# Mutating a nanobody against a Sphingomonas ester cyclase

The target, an ester cyclase from Sphingomonas sp.: MTSQTFRTAITLGLVLVLGGSAFAHADSRSDVAARNRATFALAVTIWESGDVARLADVIGDHYVGHTAAGDRDLAGLRARIAAFRAGLLEPRLTIIDQLSDGDRLATRLRAEGRDAATGAPVIMVGLNISRFEQGRVVEEWPVWERVPAAR

The starting nanobody, numbered sequentially along its chain: QVQLVESGGGSVQAGGSLRLSCAASGNIGNFIIMGWFRQGPGKEREGVASINTFFGTRYYTDSVKGRFTISQDNAKNTIYLQMNSLKPEDTAMYFCAGSNSEGAKFFDPEDYDYWGRGTQVTVSS

Predicted starting complex, target first:
Amino acid sequence: MTSQTFRTAITLGLVLVLGGSAFAHADSRSDVAARNRATFALAVTIWESGDVARLADVIGDHYVGHTAAGDRDLAGLRARIAAFRAGLLEPRLTIIDQLSDGDRLATRLRAEGRDAATGAPVIMVGLNISRFEQGRVVEEWPVWERVPAAR
Amino acid sequence: QVQLVESGGGSVQAGGSLRLSCAASGNIGNFIIMGWFRQGPGKEREGVASINTFFGTRYYTDSVKGRFTISQDNAKNTIYLQMNSLKPEDTAMYFCAGSNSEGAKFFDPEDYDYWGRGTQVTVSS
Repeated sequence: MTSQTFRTAITLGLVLVLGGSAFAHADSRSDVAARNRATFALAVTIWESGDVARLADVIGDHYVGHTAAGDRDLAGLRARIAAFRAGLLEPRLTIIDQLSDGDRLATRLRAEGRDAATGAPVIMVGLNISRFEQGRVVEEWPVWERVPAAR
Repeated sequence: QVQLVESGGGSVQAGGSLRLSCAASGNIGNFIIMGWFRQGPGKEREGVASINTFFGTRYYTDSVKGRFTISQDNAKNTIYLQMNSLKPEDTAMYFCAGSNSEGAKFFDPEDYDYWGRGTQVTVSS
């Protein structure tokens, strides 16, 4: 009677050893998405403030922005932020909607300011896919469309 | 290094129209502002029209306001100057320019770092 129980216990122990694997993840999918959303929100504040010295907090090494007109590097991104802020009063950049999938965000954006001479609103709507590595943007695909002024 | 190439210059009688084009070899969204300048015989280079590359807001000097229209086509990396109701005093070499300088003034040529070779516009009376 005791030998059959002993053989069964040994067989079970061997199976458990062979089936082990380490699933040590630093972040879950929800933690990655939350960190990436926080990074994107910080990037929005940098756009509104013009504090481009902080871009290293949100933009990764070897950054590339893909546009229909060609790629832009980090220097090109700085120029876009400066253009967003130039010649307009109270420039604002607003996240309207956002979806996450893995290391990517899809973000719907509204950019607006007031014409310095007339005070009239100037509005752009945008869509952006951004890819993250270690909580920083390394690639993005922005598309912007001008909103005509209402009469 | 981005190159700017103007085209569309020529001779026209007063009251006529011309459209200038400026093709960039790179992404014009990498400029903060772009603009058109002109230089008449014996005169200094002066601003004509400028455009913000993000919002597309347009700015004109008083002498051309209502007659000239600047525009951009980002997909073609091109800006345009539509010149209507041309006058003999519009006769000049017209230059396309771009700026990467933060705080650049729209009509100060010292704030623009990239220049085309120019295209001649001659308006006869």

All structures and outcomes described here are computational predictions, judged at the interface rather than measured.

1. N27Y/G29L/T53L/N100Y is a much poorer predicted binder than the starting nanobody, which remains the parent sequence. Originally, Asn27 in CDR1 hydrogen-bonds to target Thr67 and the Gly70 backbone, and the backbone of Thr53 in CDR2 bonds to target Arg80. Binder Gly29 and Asn100 only graze the surface. The candidate cannot be placed reliably, perhaps because larger side chains crowd these close approaches.

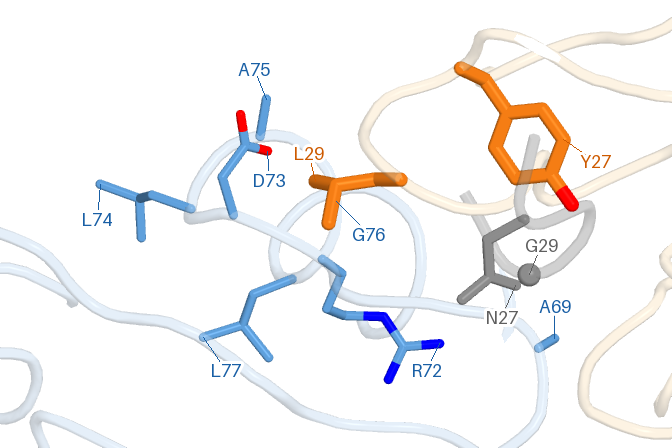
N27Y and G29L are laid onto the earlier pose near target Ala69, Arg72 and Gly76, with old side chains gray, new ones orange and target residues blue. In every panel, a dashed line is a polar contact in that particular model; a bond that most other predictions lack is treated as absent in the text.

2. I32L/T53I/F55L/Y59K gives a far poorer predicted binder and is dropped. Leu32 keeps isoleucine's contacts with target Ala79, Ala82 and Ala83. However, binder positions 53, 55 and 59 lose their hydrogen bonds to target Arg80, Arg146 and Gly87, respectively, and Leu55 covers less surface than phenylalanine did. The combined loss may explain the decline.

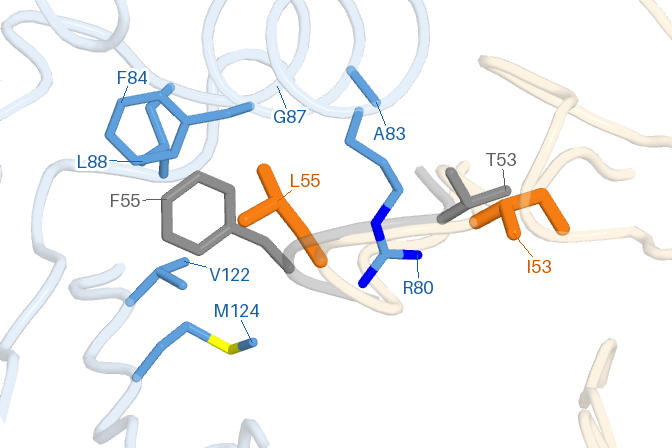
F55L and T53I are shown with target Arg80, Phe84, Gly87 and Leu88.

3. With F55L/E102P/A104V, the nanobody is a better predicted binder and becomes the parent sequence. Leu55 gives up phenylalanine's reach to target Val122 and Met124, among others, but rests against Gly87 and Leu88, and this time its backbone bond to Arg146 survives. Binder Tyr59 gains a hydrogen bond to target Asp115. Pro102 and Val104 in CDR3 make no lasting contact, so any contribution from them is probably through loop shape.

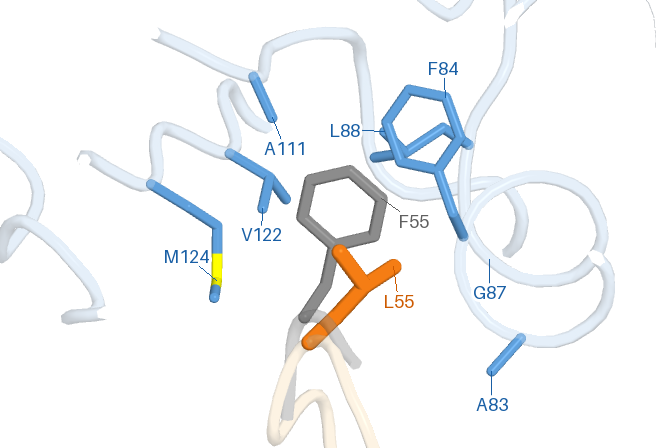
F55L appears among target Phe84, Gly87, Leu88 and Met124.

4. N30R/T53N makes a much poorer predicted binder, and the parent sequence stands. Binder Asn30 had brushed target Arg72, Gly76 and Ala79, while the Thr53 backbone bonded to target Arg80. No dependable complex emerges for the candidate. A new arginine near these target arginines could be repelled, although the two mutations are not separated here.

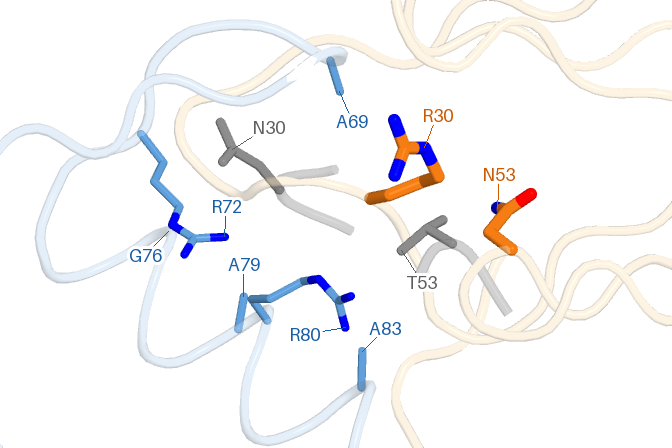
N30R and T53N are drawn beside target Arg72, Gly76, Ala79 and Arg80.

5. The candidate N30T/D108R is a better predicted binder, and both mutations are kept. Thr30 only skims target Ala79, withdrawing from Arg72 and Gly76, and binder Ile32 loses its packing against Ala79. Position 108 reverses its charge without engaging the target in either form. The contacts do not explain this gain.

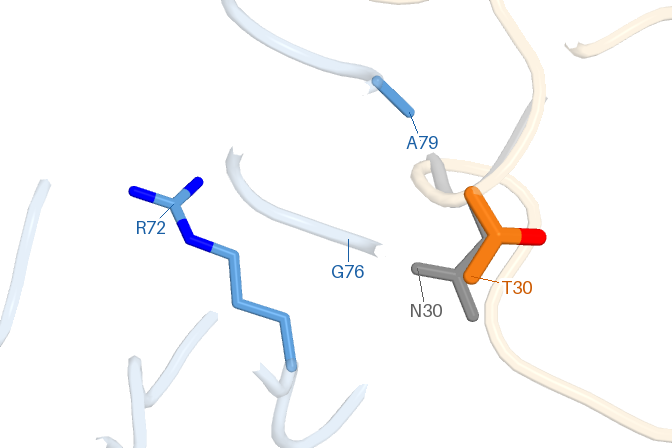
N30T is shown near target Arg72, Gly76 and Ala79.

6. N27S/I32Y/N52S/Y59N yields a far poorer predicted binder, with no trustworthy placement, and is discarded. In the parent sequence, Asn27 bonds to the backbone of target Gly70 and Asp71, and Asn52 to that of Ala83. Binder Ile32 lies on target Ala82 and Ala83, and binder Tyr59 on Asp115 and Ala117. Serine may be too short to replace either amide, while the other mutations add a ring against the helix and remove one that was packing.

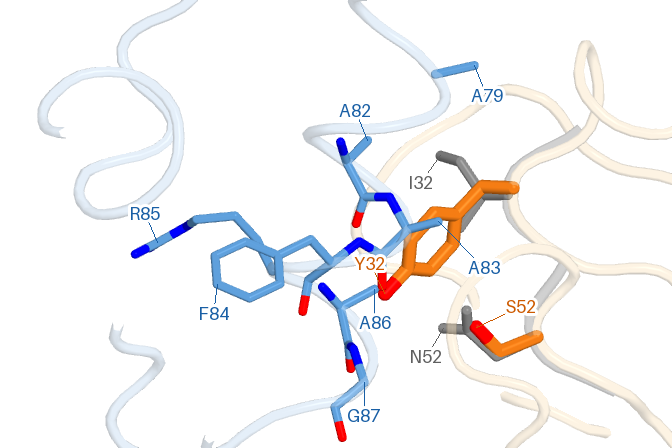
I32Y and N52S are laid onto the earlier pose beside target Ala79, Ala82, Ala83 and Ala86.

7. Introducing N27D/I32L/F106M produces a much poorer predicted binder, so none is retained. Aspartate lacks the amide with which binder Asn27 can donate hydrogen bonds to the target backbone. Leucine rebranches the side chain facing the target's alanines, and methionine replaces a ring resting on target Ala117. Any of these could matter, but the modelled complex is too uncertain to say.

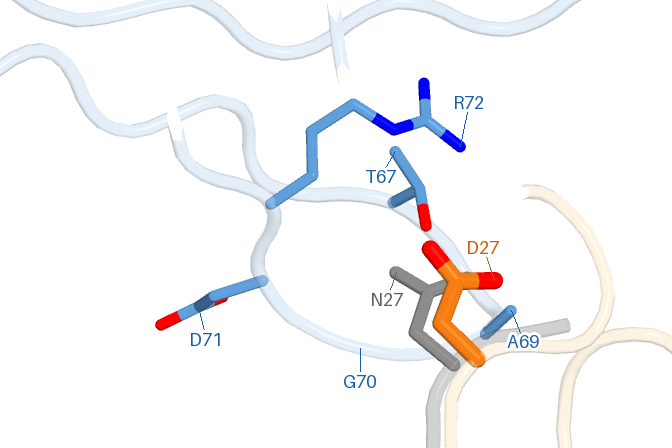
N27D is drawn with target Thr67, Ala69, Gly70 and Asp71.

8. T30P/I32F/N52L/T57N is a far poorer predicted binder that finds no settled position, leaving the parent sequence unchanged. Leucine's side chain cannot reproduce the hydrogen bond from binder Asn52 to target Ala83, and phenylalanine may be too bulky where Ile32 met the helix. Proline also constrains CDR1 near target Ala79, and asparagine replaces a threonine that leaned on target Val122.

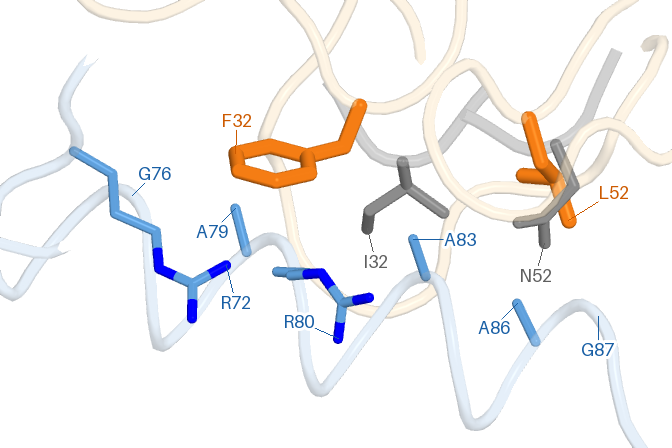
I32F and N52L appear with target Ala79, Arg80, Ala83 and Ala86.

9. F31L/T57S/N100T/S101N gives a better predicted binder and is carried forward. Ser57 trades threonine's packing on target Val122 for a hydrogen bond to Arg146; losing the methyl may let the hydroxyl turn toward the guanidinium. Binder Leu31 now grazes target Ala79, and Ile32 regains its packing there, while positions 100 and 101 stay off the interface. Binder Asn27 lets go of the target's Ala69 to Asp71 stretch, suggesting that this attachment is dispensable. No single mutation can be credited.

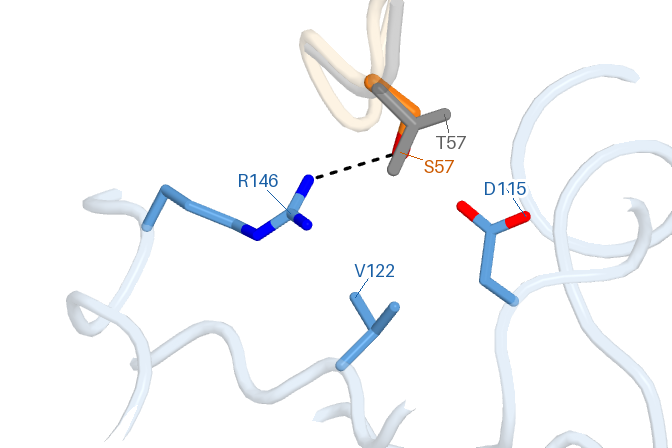
T57S is shown with target Asp115, Val122 and Arg146.

10. Carrying G29L/F54V/P102W/F106M, the candidate is a much poorer predicted binder and is set aside. Binder Phe54 had nestled among target Trp47, Arg80, Phe84, Met124 and Trp144, a largely aromatic pocket that valine would probably underfill. Added bulk at Gly29 and Pro102, both beside the target helix, and loss of the Phe106 ring from target Ala117 may also explain why no convincing complex forms.

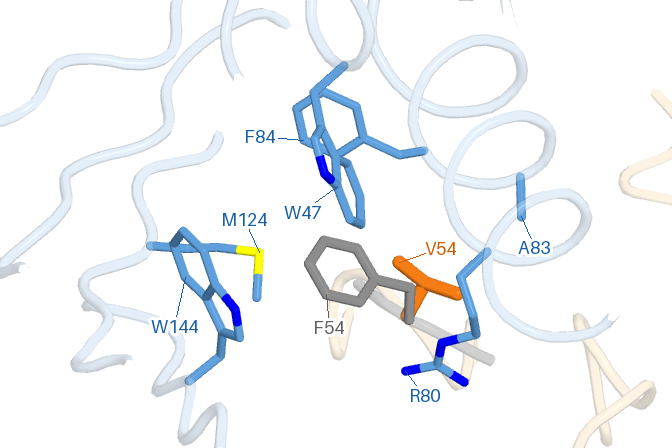
F54V is drawn among target Trp47, Phe84, Met124 and Trp144.

11. G29W/F54Y/S57H makes a far poorer predicted binder, again without a reliable placement, and is dropped. Tyrosine keeps the ring at binder position 54 but would push a hydroxyl into mostly nonpolar surroundings. Histidine may not reproduce serine's bond to target Arg146, and tryptophan needs far more room than glycine beside target Arg72 and Gly76.

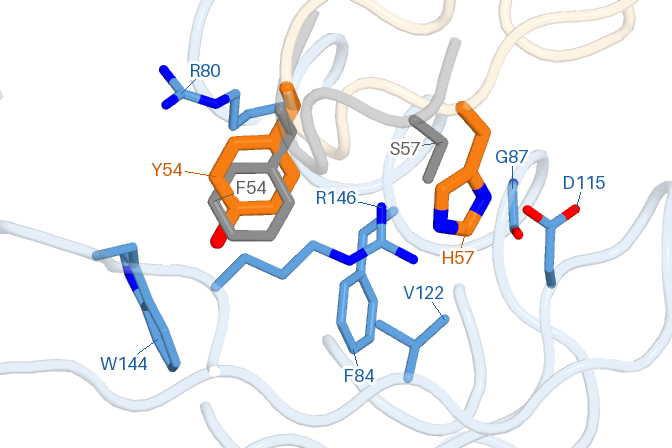
F54Y and S57H appear near target Phe84, Asp115, Trp144 and Arg146.

12. The pair L31P/P102T is a much poorer predicted binder and is not kept. Pro31 loses leucine's light touch on target Ala79, Thr102 only skims the target's Ala82 where proline packed, and framework Asn74 leaves target Ala69. These losses seem small for such a decline, so removing one proline and adding another may also disturb the loops.

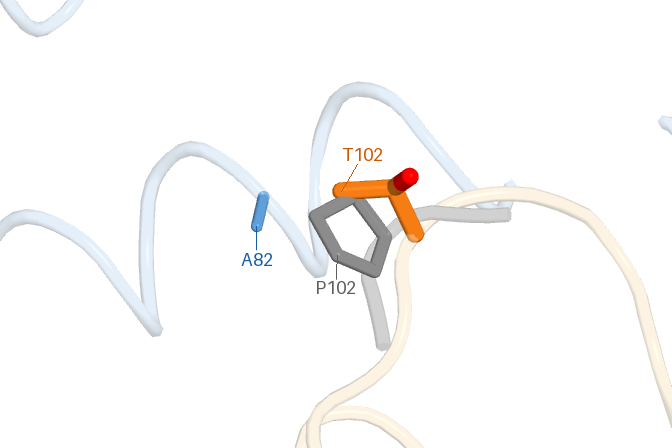
P102T is shown beside target Ala82.

13. G29E/I32F/G56E/F106H results in a far poorer predicted binder, so the parent sequence stays. Locally it looks attractive: Glu29 forms salt bridges with target Arg72 and Arg80, Phe32 lies on the helix, and Glu56 meets target Arg146. But the nanobody shifts, pulling its Asn52 off target Ala83 and its Phe54 away from Trp47, and His106 loses phenylalanine's contact with target Ala117. The new charge pairs apparently cannot make up for a displaced CDR2.

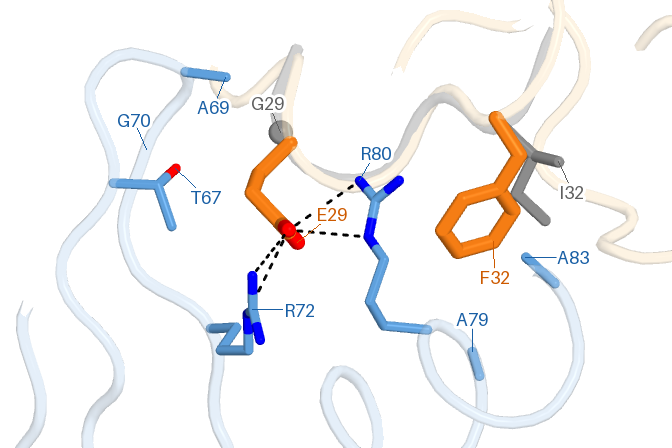
G29E and I32F are shown near target Ala69, Arg72, Arg80 and Ala83, with the old binder laid onto the new pose.

14. With I33A/T53N/R58T/P109V, the candidate is a better predicted binder and takes over as the parent sequence. Only Thr53 had brushed the target, at Ala83, and none of the new residues contacts it consistently. The benefit is presumably indirect, perhaps in how the loops are supported. Since T53N is tolerated here, N30R becomes the likelier problem in candidate 4, though the backgrounds differ.

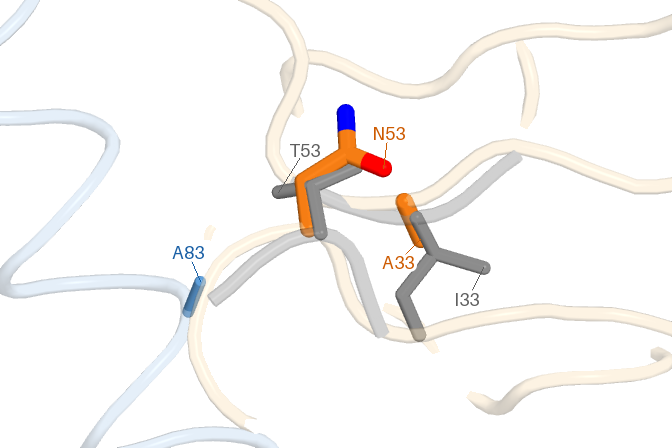
T53N and I33A are drawn with target Ala83.

15. F54E/L55I/P102Y is a poorer predicted binder and is not adopted. Glu54 stays against target Trp47, Ala83 and Phe84 and forms a salt bridge with Arg80, but no longer reaches Met124 or Trp144. Ile55 keeps leucine's contacts and adds target Phe84 and Met124, while Tyr102 settles on target Arg78 and Ala82. These gains probably fail to offset replacing a ring with a carboxylate in a hydrophobic pocket.

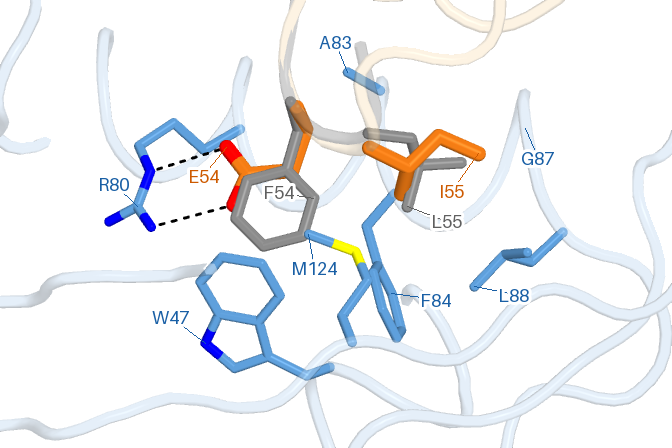
F54E and L55I appear among target Trp47, Arg80, Phe84, Leu88 and Met124.

16. L31I/F54I/L55P/S57N gives a much poorer predicted binder that cannot be positioned with confidence, and it is discarded. Isoleucine lacks the flat ring that binder Phe54 offers the pocket. Proline restricts the backbone where Leu55 bonded to target Arg146, and asparagine replaces the Ser57 hydroxyl that held the same arginine. Binder Leu31 had only a glancing contact, so the CDR2 mutations are the likelier cause.

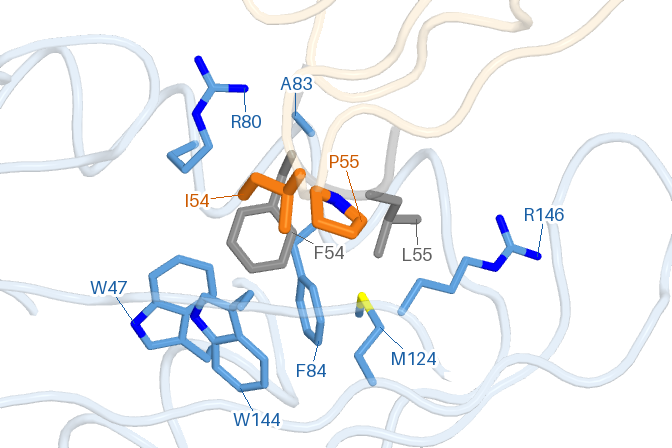
F54I and L55P are shown with target Trp47, Phe84, Trp144 and Arg146.

17. The candidate G29V/L55F/Y59R is a far poorer predicted binder, and the parent sequence holds. Val29 presses on target Arg72 and Gly76, and Phe55 adds contacts with target Phe84 and Met124. However, binder positions 55 and 57 both lose their hydrogen bonds to target Arg146, and Arg59 keeps target Ala117 but gives up tyrosine's bond to Asp115. Extra packing seems a poor exchange for these polar links.

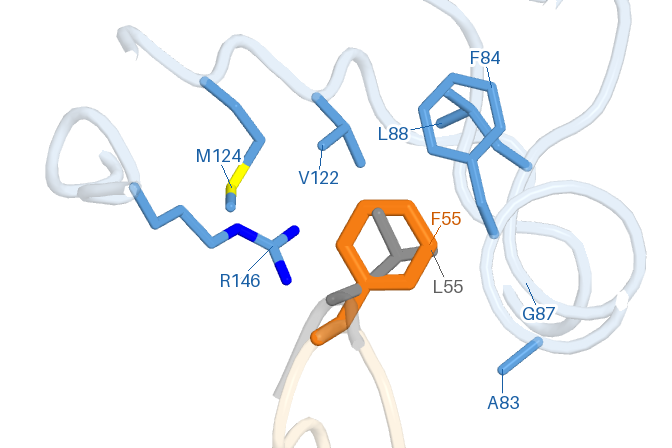
L55F is drawn near target Phe84, Leu88, Met124 and Arg146.

Candidate 14 is the best overall, combining the mutations of candidates 3, 5, 9 and 14 into a far better predicted binder than the starting nanobody.

Its sequence: QVQLVESGGGSVQAGGSLRLSCAASGNIGTLIAMGWFRQGPGKEREGVASINNFLGSTYYTDSVKGRFTISQDNAKNTIYLQMNSLKPEDTAMYFCAGSTNPGVKFFRVEDYDYWGRGTQVTVSS

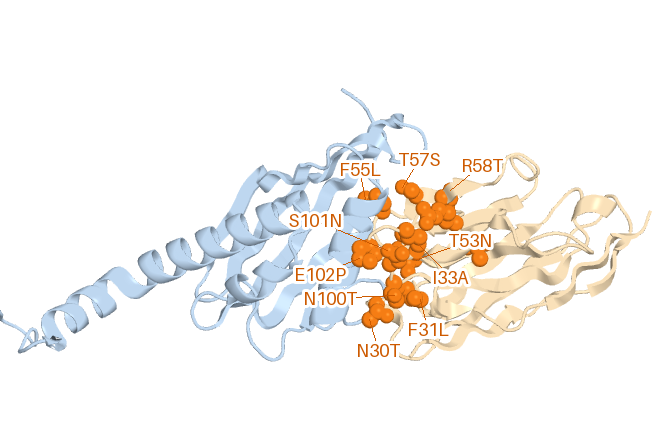
The final complex shows the target in pale blue and the binder in pale orange, with side chains that differ from the start as orange spheres.

Against this target, the predictions favor an interface built around CDR2. Binder position 54 is best served by phenylalanine, in the pocket lined by target Trp47, Phe84, Met124 and Trp144. Around it, the favored binder offers the Asn52 amide to the target's Ala83 backbone, the Leu55 side chain to Gly87 and Leu88, the Leu55 backbone and small Ser57 hydroxyl to Arg146, and the Tyr59 phenol to Asp115 and Ala117. Outside CDR2, the compact, branched Ile32 covers the target's alanine-rich helix face, the Phe106 ring rests on target Ala86 and Gly87, and framework Asn74 meets target Ala69.

The predictions disfavor enlarging binder Gly29, replacing Ile32, Asn52, Phe54, Tyr59 or Phe106, and gaining salt bridges or packing at the expense of CDR2's existing contacts. Because every candidate carries several mutations, these preferences are inferred from recurring patterns rather than isolated effects.